A nanobody against an archaeal site-specific integrase

The surface covered by this nanobody lay on a site-specific integrase from Archaea. It centred on the end of a helix and the loop that followed, with the N-terminal region to one side and a later helix to the other, and it mixed hydrophobic side chains with charged ones. All structures and binding effects described here were computed, not measured in a laboratory.

Target sequence: MRAKYVRLLEDPDVRRWFDNLAAKSIVTATVYLRTLGLYCELNGTDPKAILKFAKTKAFRDGFTDFIRRMERDGKAGSYLARFKKVLHRWLSYNGVNVKLKVNIRGESDTPRIAGERVQTRRSLTES

Starting nanobody sequence: QVQLVESGGGMVQPGGSLRLSCAASGFTFDGGALSWVRRAPGKGPEWVSTIALYTGLISYADSVKGRFTISRDNAKNTLYLQMNSLKPEDTALYYCARSLFGSGIDDIDHWGQGTQVTVSS

Predicted complex (target, then binder):
């Protein structure tokens, strides 16, 4: 795990969240921590502030604007969907029930192959 | 290496204006945040304002909302704080600060030297 976001674990709530994820998969926990950290870096926020403001219109609008900006920067929908998933897991773990309703193009795209296979979908969603 | 150099402080009368500048170097404006933090005489640091460098999202402390405006010029790698309607309680050493993520004082990883703002009649 890169040290860049390990400092987030200094927050006891982040540590508990991380440890709970890691109990099932250290790989998943590491990806989720990096995703939460990158969100905070790009938006100038932190995990506590996310919990504090999650129910406000400003937070919901800010998340939508963030997704649209990353789409304009060429990021794939499956990558962007990870931010939504990770924020929901962080919020819900801490008892904050908020649904981010932003639509993300290509969130779970399956390549168009005439009548052939579903296996490629798993590869696209695991990135 | 990261360097932050503030300028633009001085003495002004109550109601006056000043514009602070922070020349930044040693990092790219593609992530993290730049903040203004002030330290009044005999007091601890007080967060003033933050701009997220990727999104451009801005926040202010309640004590300065409507009077102060944070901005940046990416071409010059410079952060600004326009301070209007200054009050004696705005007297402080004003620091430019960088954080990788977050906007709180505990998240700051680099500080400038500060520039003094004095508001008195």
């Amino acid at each position: 795990m890169r040290a860049k976001y390990v400092r987030l674990l200094e927050d006891p709530d982040v540590r508990r969240w991380f440890d709970n994820l890691a109990a099932k998969s250290i790989v998943t926990a590491t990806v989720y921590l990096r995703t939460l950290g990158l969100y905070c870096e790009l938006n100038g926020t932190d995990p506590k502030a996310i919990l504090k403001f999650a129910k406000t219109k400003a937070f919901r609008d800010g998340f939508t604007d963030f997704i649209r900006r990353m789409e304009r920067d060429g990021k794939a929908g499956s990558y962007l969907a990870r931010f939504k998933k990770v924020l929901h897991r962080w919020l819900s773990y801490n008892g904050v029930n908020v649904k981010l309703k932003v639509n993300i193009r290509g969130e779970s795209d399956t390549p168009r192959i005439a009548g052939e296979r579903v296996q490629t979908r798993r590869s696209l969603t695991e990135s | 290496q990261v360097q932050l150099v503030e300028s633009g402080g001085g003495m002004v009368q109550p109601g006056g204006s000043l514009r602070l500048s922070c020349a930044a170097s040693g990092f790219t404006f593609d992530g993290g945040a730049l903040s203004w933090v002030r330290r009044a005489p005999g007091k601890g640091p007080e967060w003033v304002s933050t701009i997220a460098l990727y999104t451009g999202l801005i926040s202010y402390a309640d004590s300065v909302k409507g009077r102060f405006t944070i901005s940046r010029d990416n071409a010059k790698n410079t952060l600004y704080l326009q301070m209007n309607s200054l009050k004696p309680e705005d007297t402080a050493l004003y620091y430019c600060a960088r954080s990788l993520f977050g906007s709180g004082i505990d998240d700051i990883d680099h500080w400038g030297q500060g520039t003094q703002v004095t508001v008195s009649s």

In the starting model, Gly32 of CDR1 shared a backbone hydrogen bond with target Glu41. In CDR2, Ala52 and Thr55 rested against target Asn43, while Tyr54 lay among target Leu42, Phe66, Arg69 and Met70 and hydrogen-bonded to Asp73. In CDR3, Leu100 met target Lys4 and Glu41, and Phe101 met target Tyr5, Arg7, Leu8, Cys40 and Glu41. Each mutant was built on, and compared with, the best design so far, called the incumbent.

The first mutant, L100N with F101E, was predicted to weaken binding. It made two hydrophobic CDR3 residues polar, and no reliable complex could be modelled. Loss of nonpolar contact around target Glu41 was a likely cause, though the two mutations could not be judged separately.

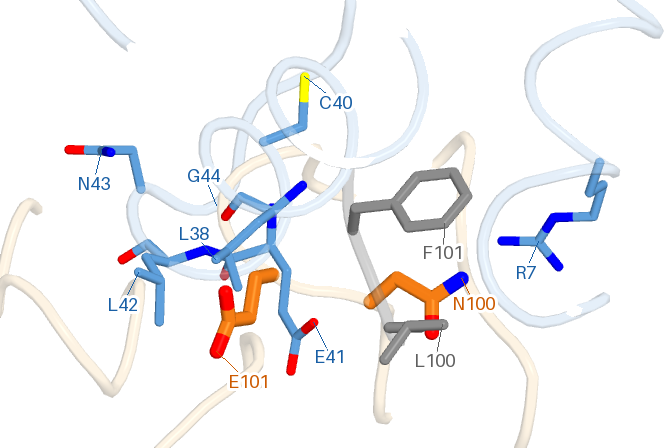
F101E and L100N overlaid on the earlier pose near target Arg7, Cys40 and Glu41, with old side chains gray, new ones orange and target residues blue. Here and below, any dashes link polar atoms that lie close in one sampled model; the discussion ignores those that don't recur across predictions.

Pairing G56W with L100N was predicted to be deleterious. Binder Gly56 had made no lasting contact, and the mutant found no settled position on the target. The asparagine may have forfeited the leucine's packing, or the bulky tryptophan may have disturbed CDR2.

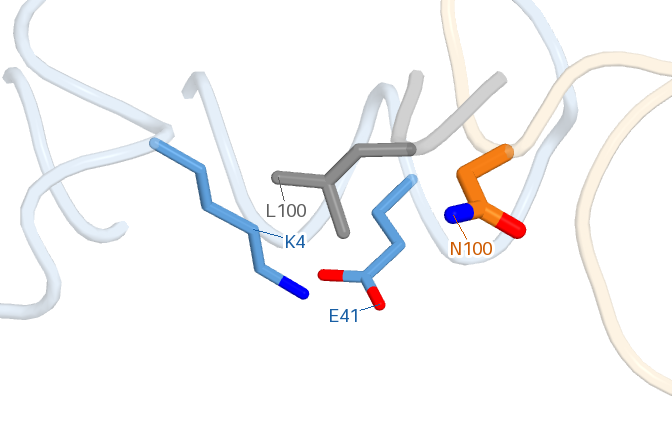
L100N beside target Lys4 and Glu41.

For Y54F with L100A, the prediction was weaker binding. Phenylalanine lacked the hydroxyl suited to bonding with target Asp73, and alanine offered less surface to target Lys4 and Glu41. Either loss could have mattered, but the modelled complex was too uncertain to tell. The starting design remained the incumbent.

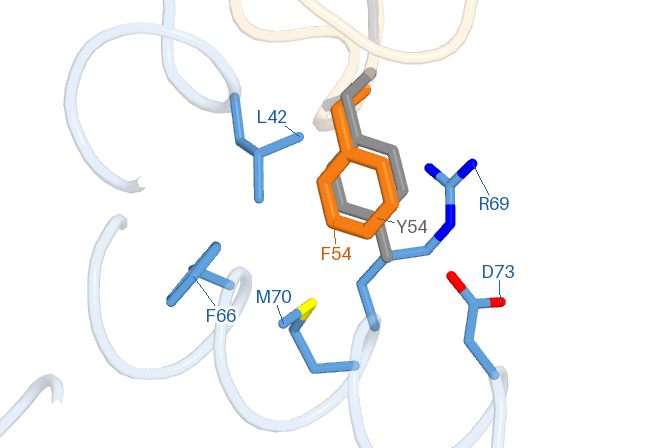
Y54F among target Leu42, Phe66, Arg69, Met70 and Asp73.

Together, A33N and G104S were predicted to strengthen binding greatly. Binder Ala33 had only grazed target Gly44, whereas Asn33 hydrogen-bonded to the backbone of target Glu41. Backbone carbonyls at the end of a helix often lack partners, which may explain why an amide suited this spot. Binder Ser104 brushed target Arg7, where glycine had made no steady contact.

The surrounding interface also shifted. Binder Tyr54, Leu57 and Phe101 gained packing against target Asp73, Asn43 and Gly37, respectively, while Phe101 left target Arg7 and the backbone-to-backbone bonds of binder Gly32 and Gly102 disappeared. Neither mutation could be credited alone, and both passed into the new incumbent.

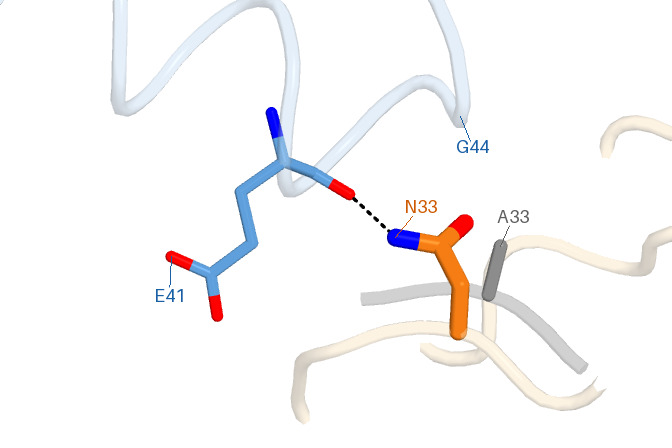
A33N beside target Glu41 and Gly44.

The single mutation L100I was predicted to weaken binding and was not kept. Leucine had reached target Lys4, Tyr5 and Glu41. Isoleucine missed Tyr5, and the backbone of binder Gly32 lost its remaining hydrogen bond to Glu41. Because these side chains are isomers, the result suggested that shape mattered here as well as hydrophobicity.

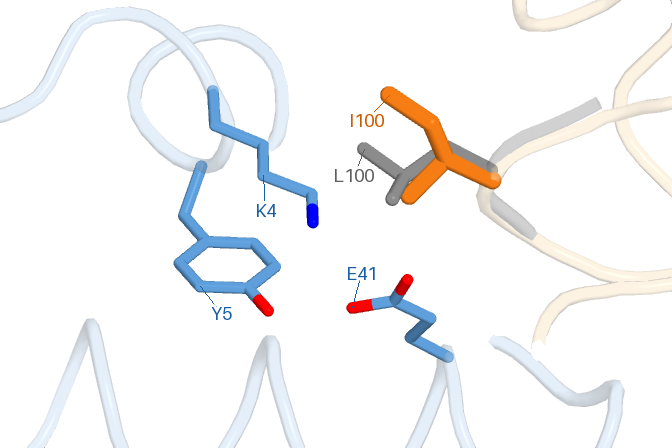
L100I beside target Lys4, Tyr5 and Glu41.

The combination of L57I and D106W was predicted to be beneficial and became the incumbent. Binder Ile57 lay against target Asn43 as leucine had. Binder Asp106 had scarcely reached target Arg7, but Trp106 leaned on it and bonded to it through the backbone, while binder Asp107 lost its salt bridge to that arginine. Aromatic rings often pair well with arginine, although a subtler benefit from Ile57 was also possible.

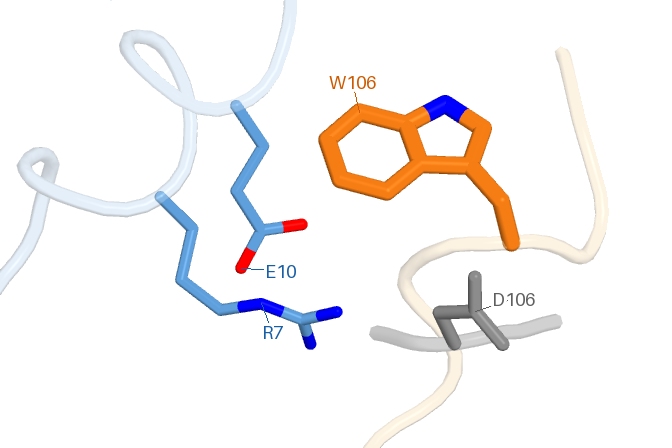
D106W near target Arg7 and Glu10.

In CDR1, G31P was predicted to be deleterious. Proline pressed against target Glu41 and Leu42, which glycine had only skimmed, yet neighbouring binder Gly32 lost its hydrogen bond to Glu41. The rigid ring probably constrained the loop at a cost greater than the added packing repaid, and glycine stayed.

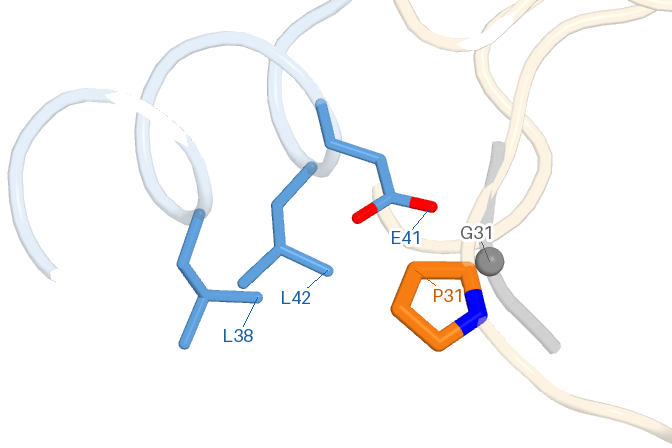
G31P beside target Leu38, Glu41 and Leu42.

The mutant carrying L100D and W106G was predicted to weaken binding severely and was set aside. Binder Asp100 retained only target Lys4, and Gly106 hardly met target Arg7. Binder Asn33 also lost its bond to target Glu41. New contacts, including a salt bridge from binder Asp109 to Arg7, did not compensate. A carboxylate near the acidic Glu41 plausibly added to the cost of the lost packing.

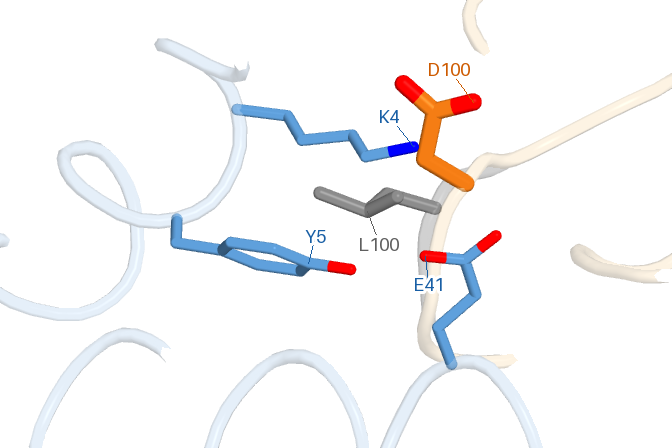
L100D with target Lys4, Tyr5 and Glu41.

A52S with F101L was predicted to be strongly deleterious, and the incumbent stood. Binder Ala52 had touched target Asn43, and Phe101 had spanned target Tyr5, Leu8, Gly37, Cys40 and Glu41. Leucine may have been too small for that patch, but without a dependable model of the complex, the serine could not be cleared of blame.

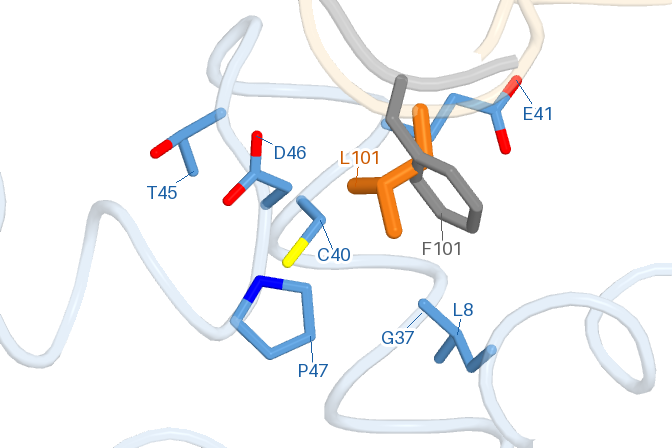
F101L overlaid on the earlier pose near target Leu8, Gly37, Cys40 and Glu41.

Introducing N33Y and Y54R was predicted to weaken binding greatly. These mutations replaced the side chains that bonded to the target's Glu41 backbone and to Asp73, and no convincing bound arrangement emerged. Tyrosine may have crowded the helix end, while arginine would have brought positive charge near target Arg69. Neither was retained.

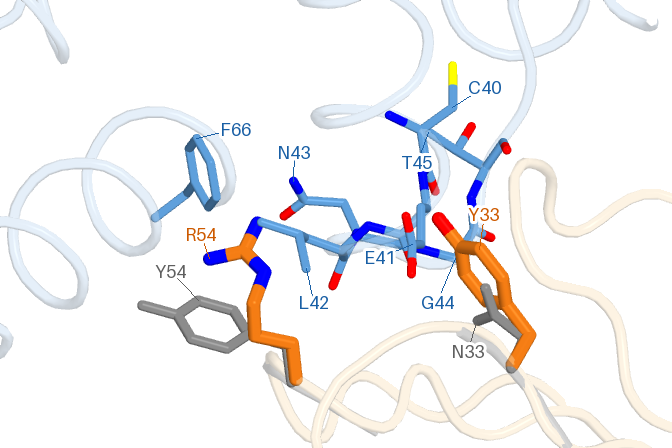
Y54R and N33Y overlaid on the earlier pose near target Glu41, Leu42, Gly44 and Phe66.

A52Q with W106Q was predicted to be deleterious, leaving the incumbent in place. Binder Gln52 contacted target Gly44 instead of Asn43, and Gln106 had no stable hold on target Arg7. Binder Asn33 and Thr55 lost their bonds to the target backbone, while the backbone pairings of the starting design returned. The longer side chain at position 52 may have nudged the nanobody out of its seat.

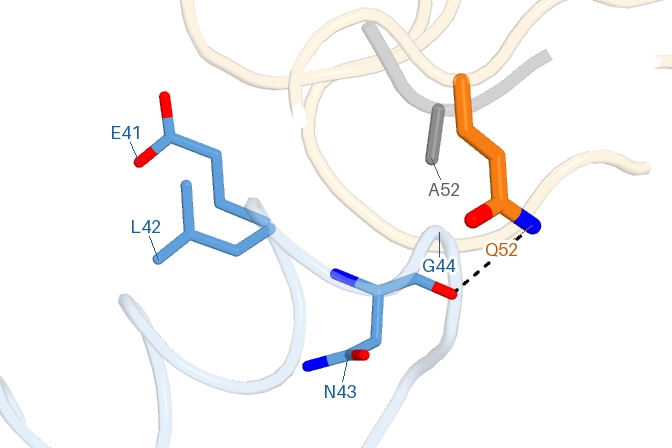
A52Q beside target Glu41, Leu42, Asn43 and Gly44.

On its own, S103R was predicted to strengthen binding, and it joined the incumbent. Serine had hydrogen-bonded to target Asp46, whereas arginine lay against target Gly44. That exchange did not clearly explain the gain. Positive charge near Asp46 may have helped, although this model showed no salt bridge between them.

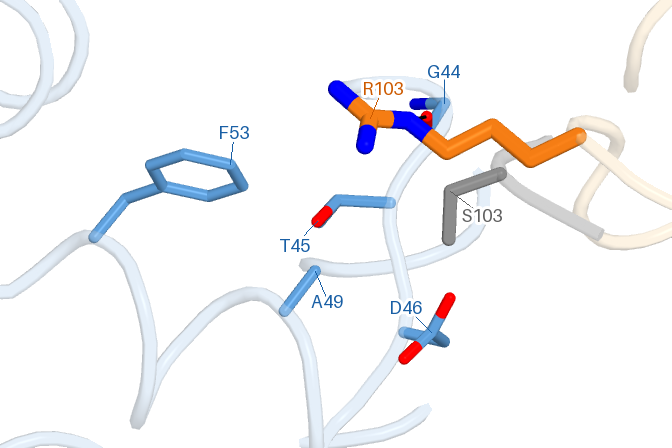
S103R near target Gly44, Thr45 and Asp46.

Much weaker binding was predicted for L100H with F101L, which was not carried forward. Binder His100 gained a hydrogen bond to target Glu41 but lost Tyr5. Binder Leu101 kept target Tyr5 and Leu8 but no longer reached Gly37, Cys40 or Glu41. The new polar bond apparently could not replace broad coverage of the helix.

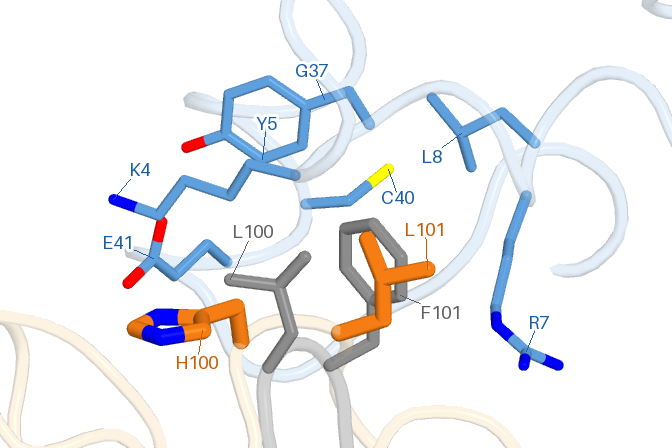
F101L and L100H among target Lys4, Tyr5, Leu8, Gly37, Cys40 and Glu41.

The pair Y54E and W106E was predicted to be highly deleterious and was dropped. Acids replaced the rings that had covered the target's Leu42 and Met70 patch and its Arg7, and the mutant could not be placed with confidence. Binder Glu54 seemed the poorer match, since it would have faced both nonpolar side chains and target Asp73, but its effect was not isolated.

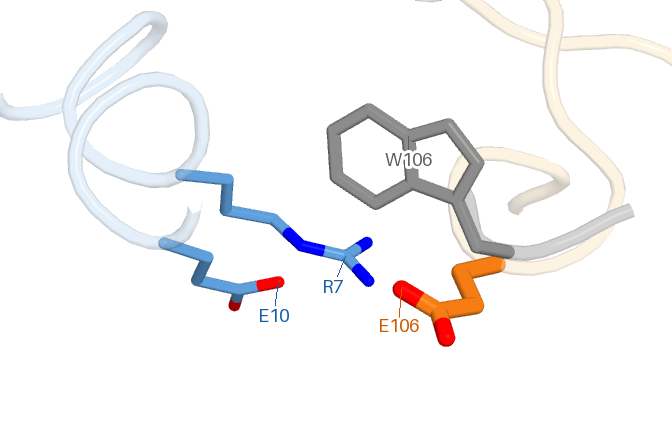
W106E overlaid on the earlier pose near target Arg7 and Glu10.

G102A with W106D was predicted to be beneficial, giving a new incumbent. Binder Ala102 settled against target Gly44, where glycine had made no steady contact, and binder Arg103 formed a salt bridge with target Asp46. The restored Asp106 only brushed target Arg7, and binder Thr55 lost a backbone bond to target Arg69. Tryptophan was therefore dispensable in this setting, perhaps because CDR3 now fitted the target loop better.

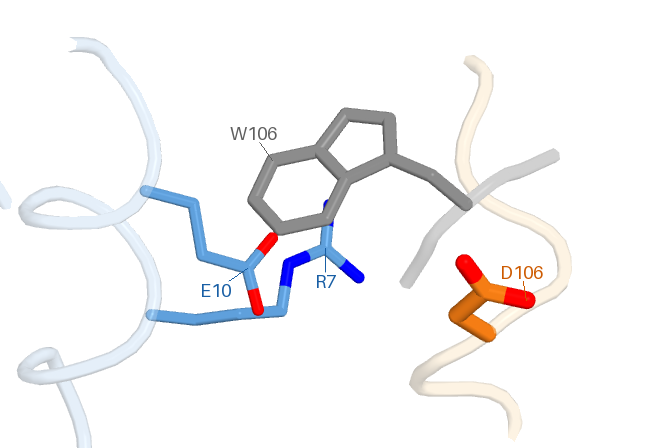
W106D near target Arg7 and Glu10.

The mutation Y54L was predicted to weaken binding sharply and was rejected. Of the tyrosine's target partners, leucine kept only Leu42, giving up Phe66, Arg69, Met70 and the hydrogen bond to Asp73. Binder Thr55 left target Asn43, and binder Arg103 traded its salt bridge for contact with target Ala49. The tyrosine thus appeared to steady the interface well beyond its own patch.

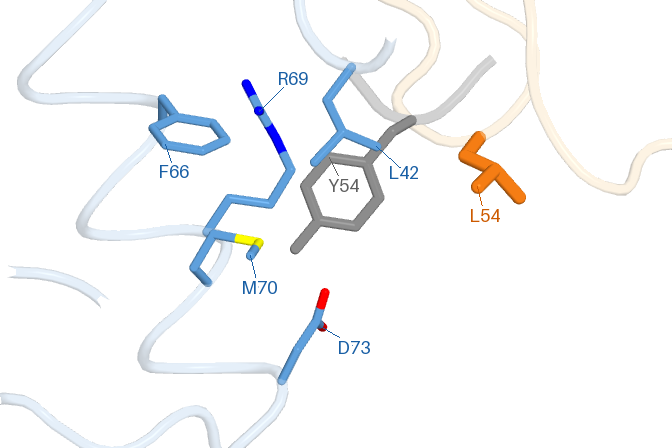
Y54L among target Leu42, Phe66, Arg69, Met70 and Asp73.

The best design overall carried A33N, L57I, G102A, S103R and G104S. Its interface was modelled with confidence, and it was predicted to bind far more strongly than the starting nanobody.

Final sequence: QVQLVESGGGMVQPGGSLRLSCAASGFTFDGGNLSWVRRAPGKGPEWVSTIALYTGIISYADSVKGRFTISRDNAKNTLYLQMNSLKPEDTALYYCARSLFARSIDDIDHWGQGTQVTVSS

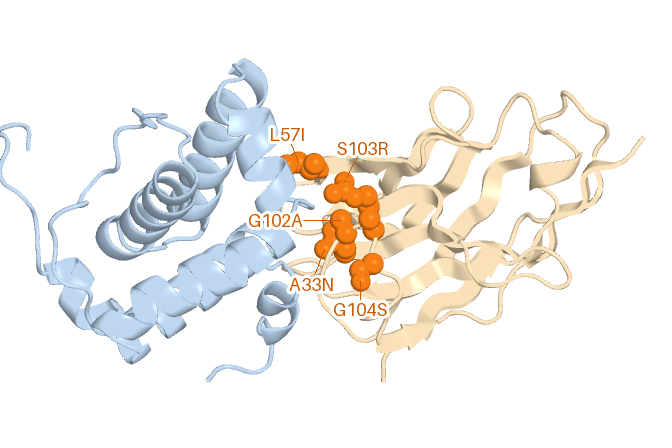
The final complex, with the target pale blue, the binder pale orange and the side chains that differ from the start as orange spheres.

Taken together, the predictions favored large hydrophobic anchors around the target's helix end. Binder position 54 called for tyrosine, with its ring against target Leu42, Phe66, Arg69 and Met70 and a hydrogen bond to Asp73. Position 100 suited leucine, shaped to reach target Lys4, Tyr5 and Glu41. Phenylalanine at 101 linked target Tyr5 and Leu8 to the central helix, although it was never mutated alone.

Around these anchors, the favored design used binder Asn33 and Thr55 to bond to the target backbone, alanines at 52 and 102 to fit against target Asn43 and Gly44, and an aliphatic residue at 57 to cover Asn43. Charges were complementary, with binder Arg103 meeting target Asp46 and binder Asp107, alongside Ser104, meeting target Arg7. The predictions argued against shrinking or charging the anchors, changing the branching at 100 or placing proline at 31 and, less directly, against bulky side chains at 33 and 52.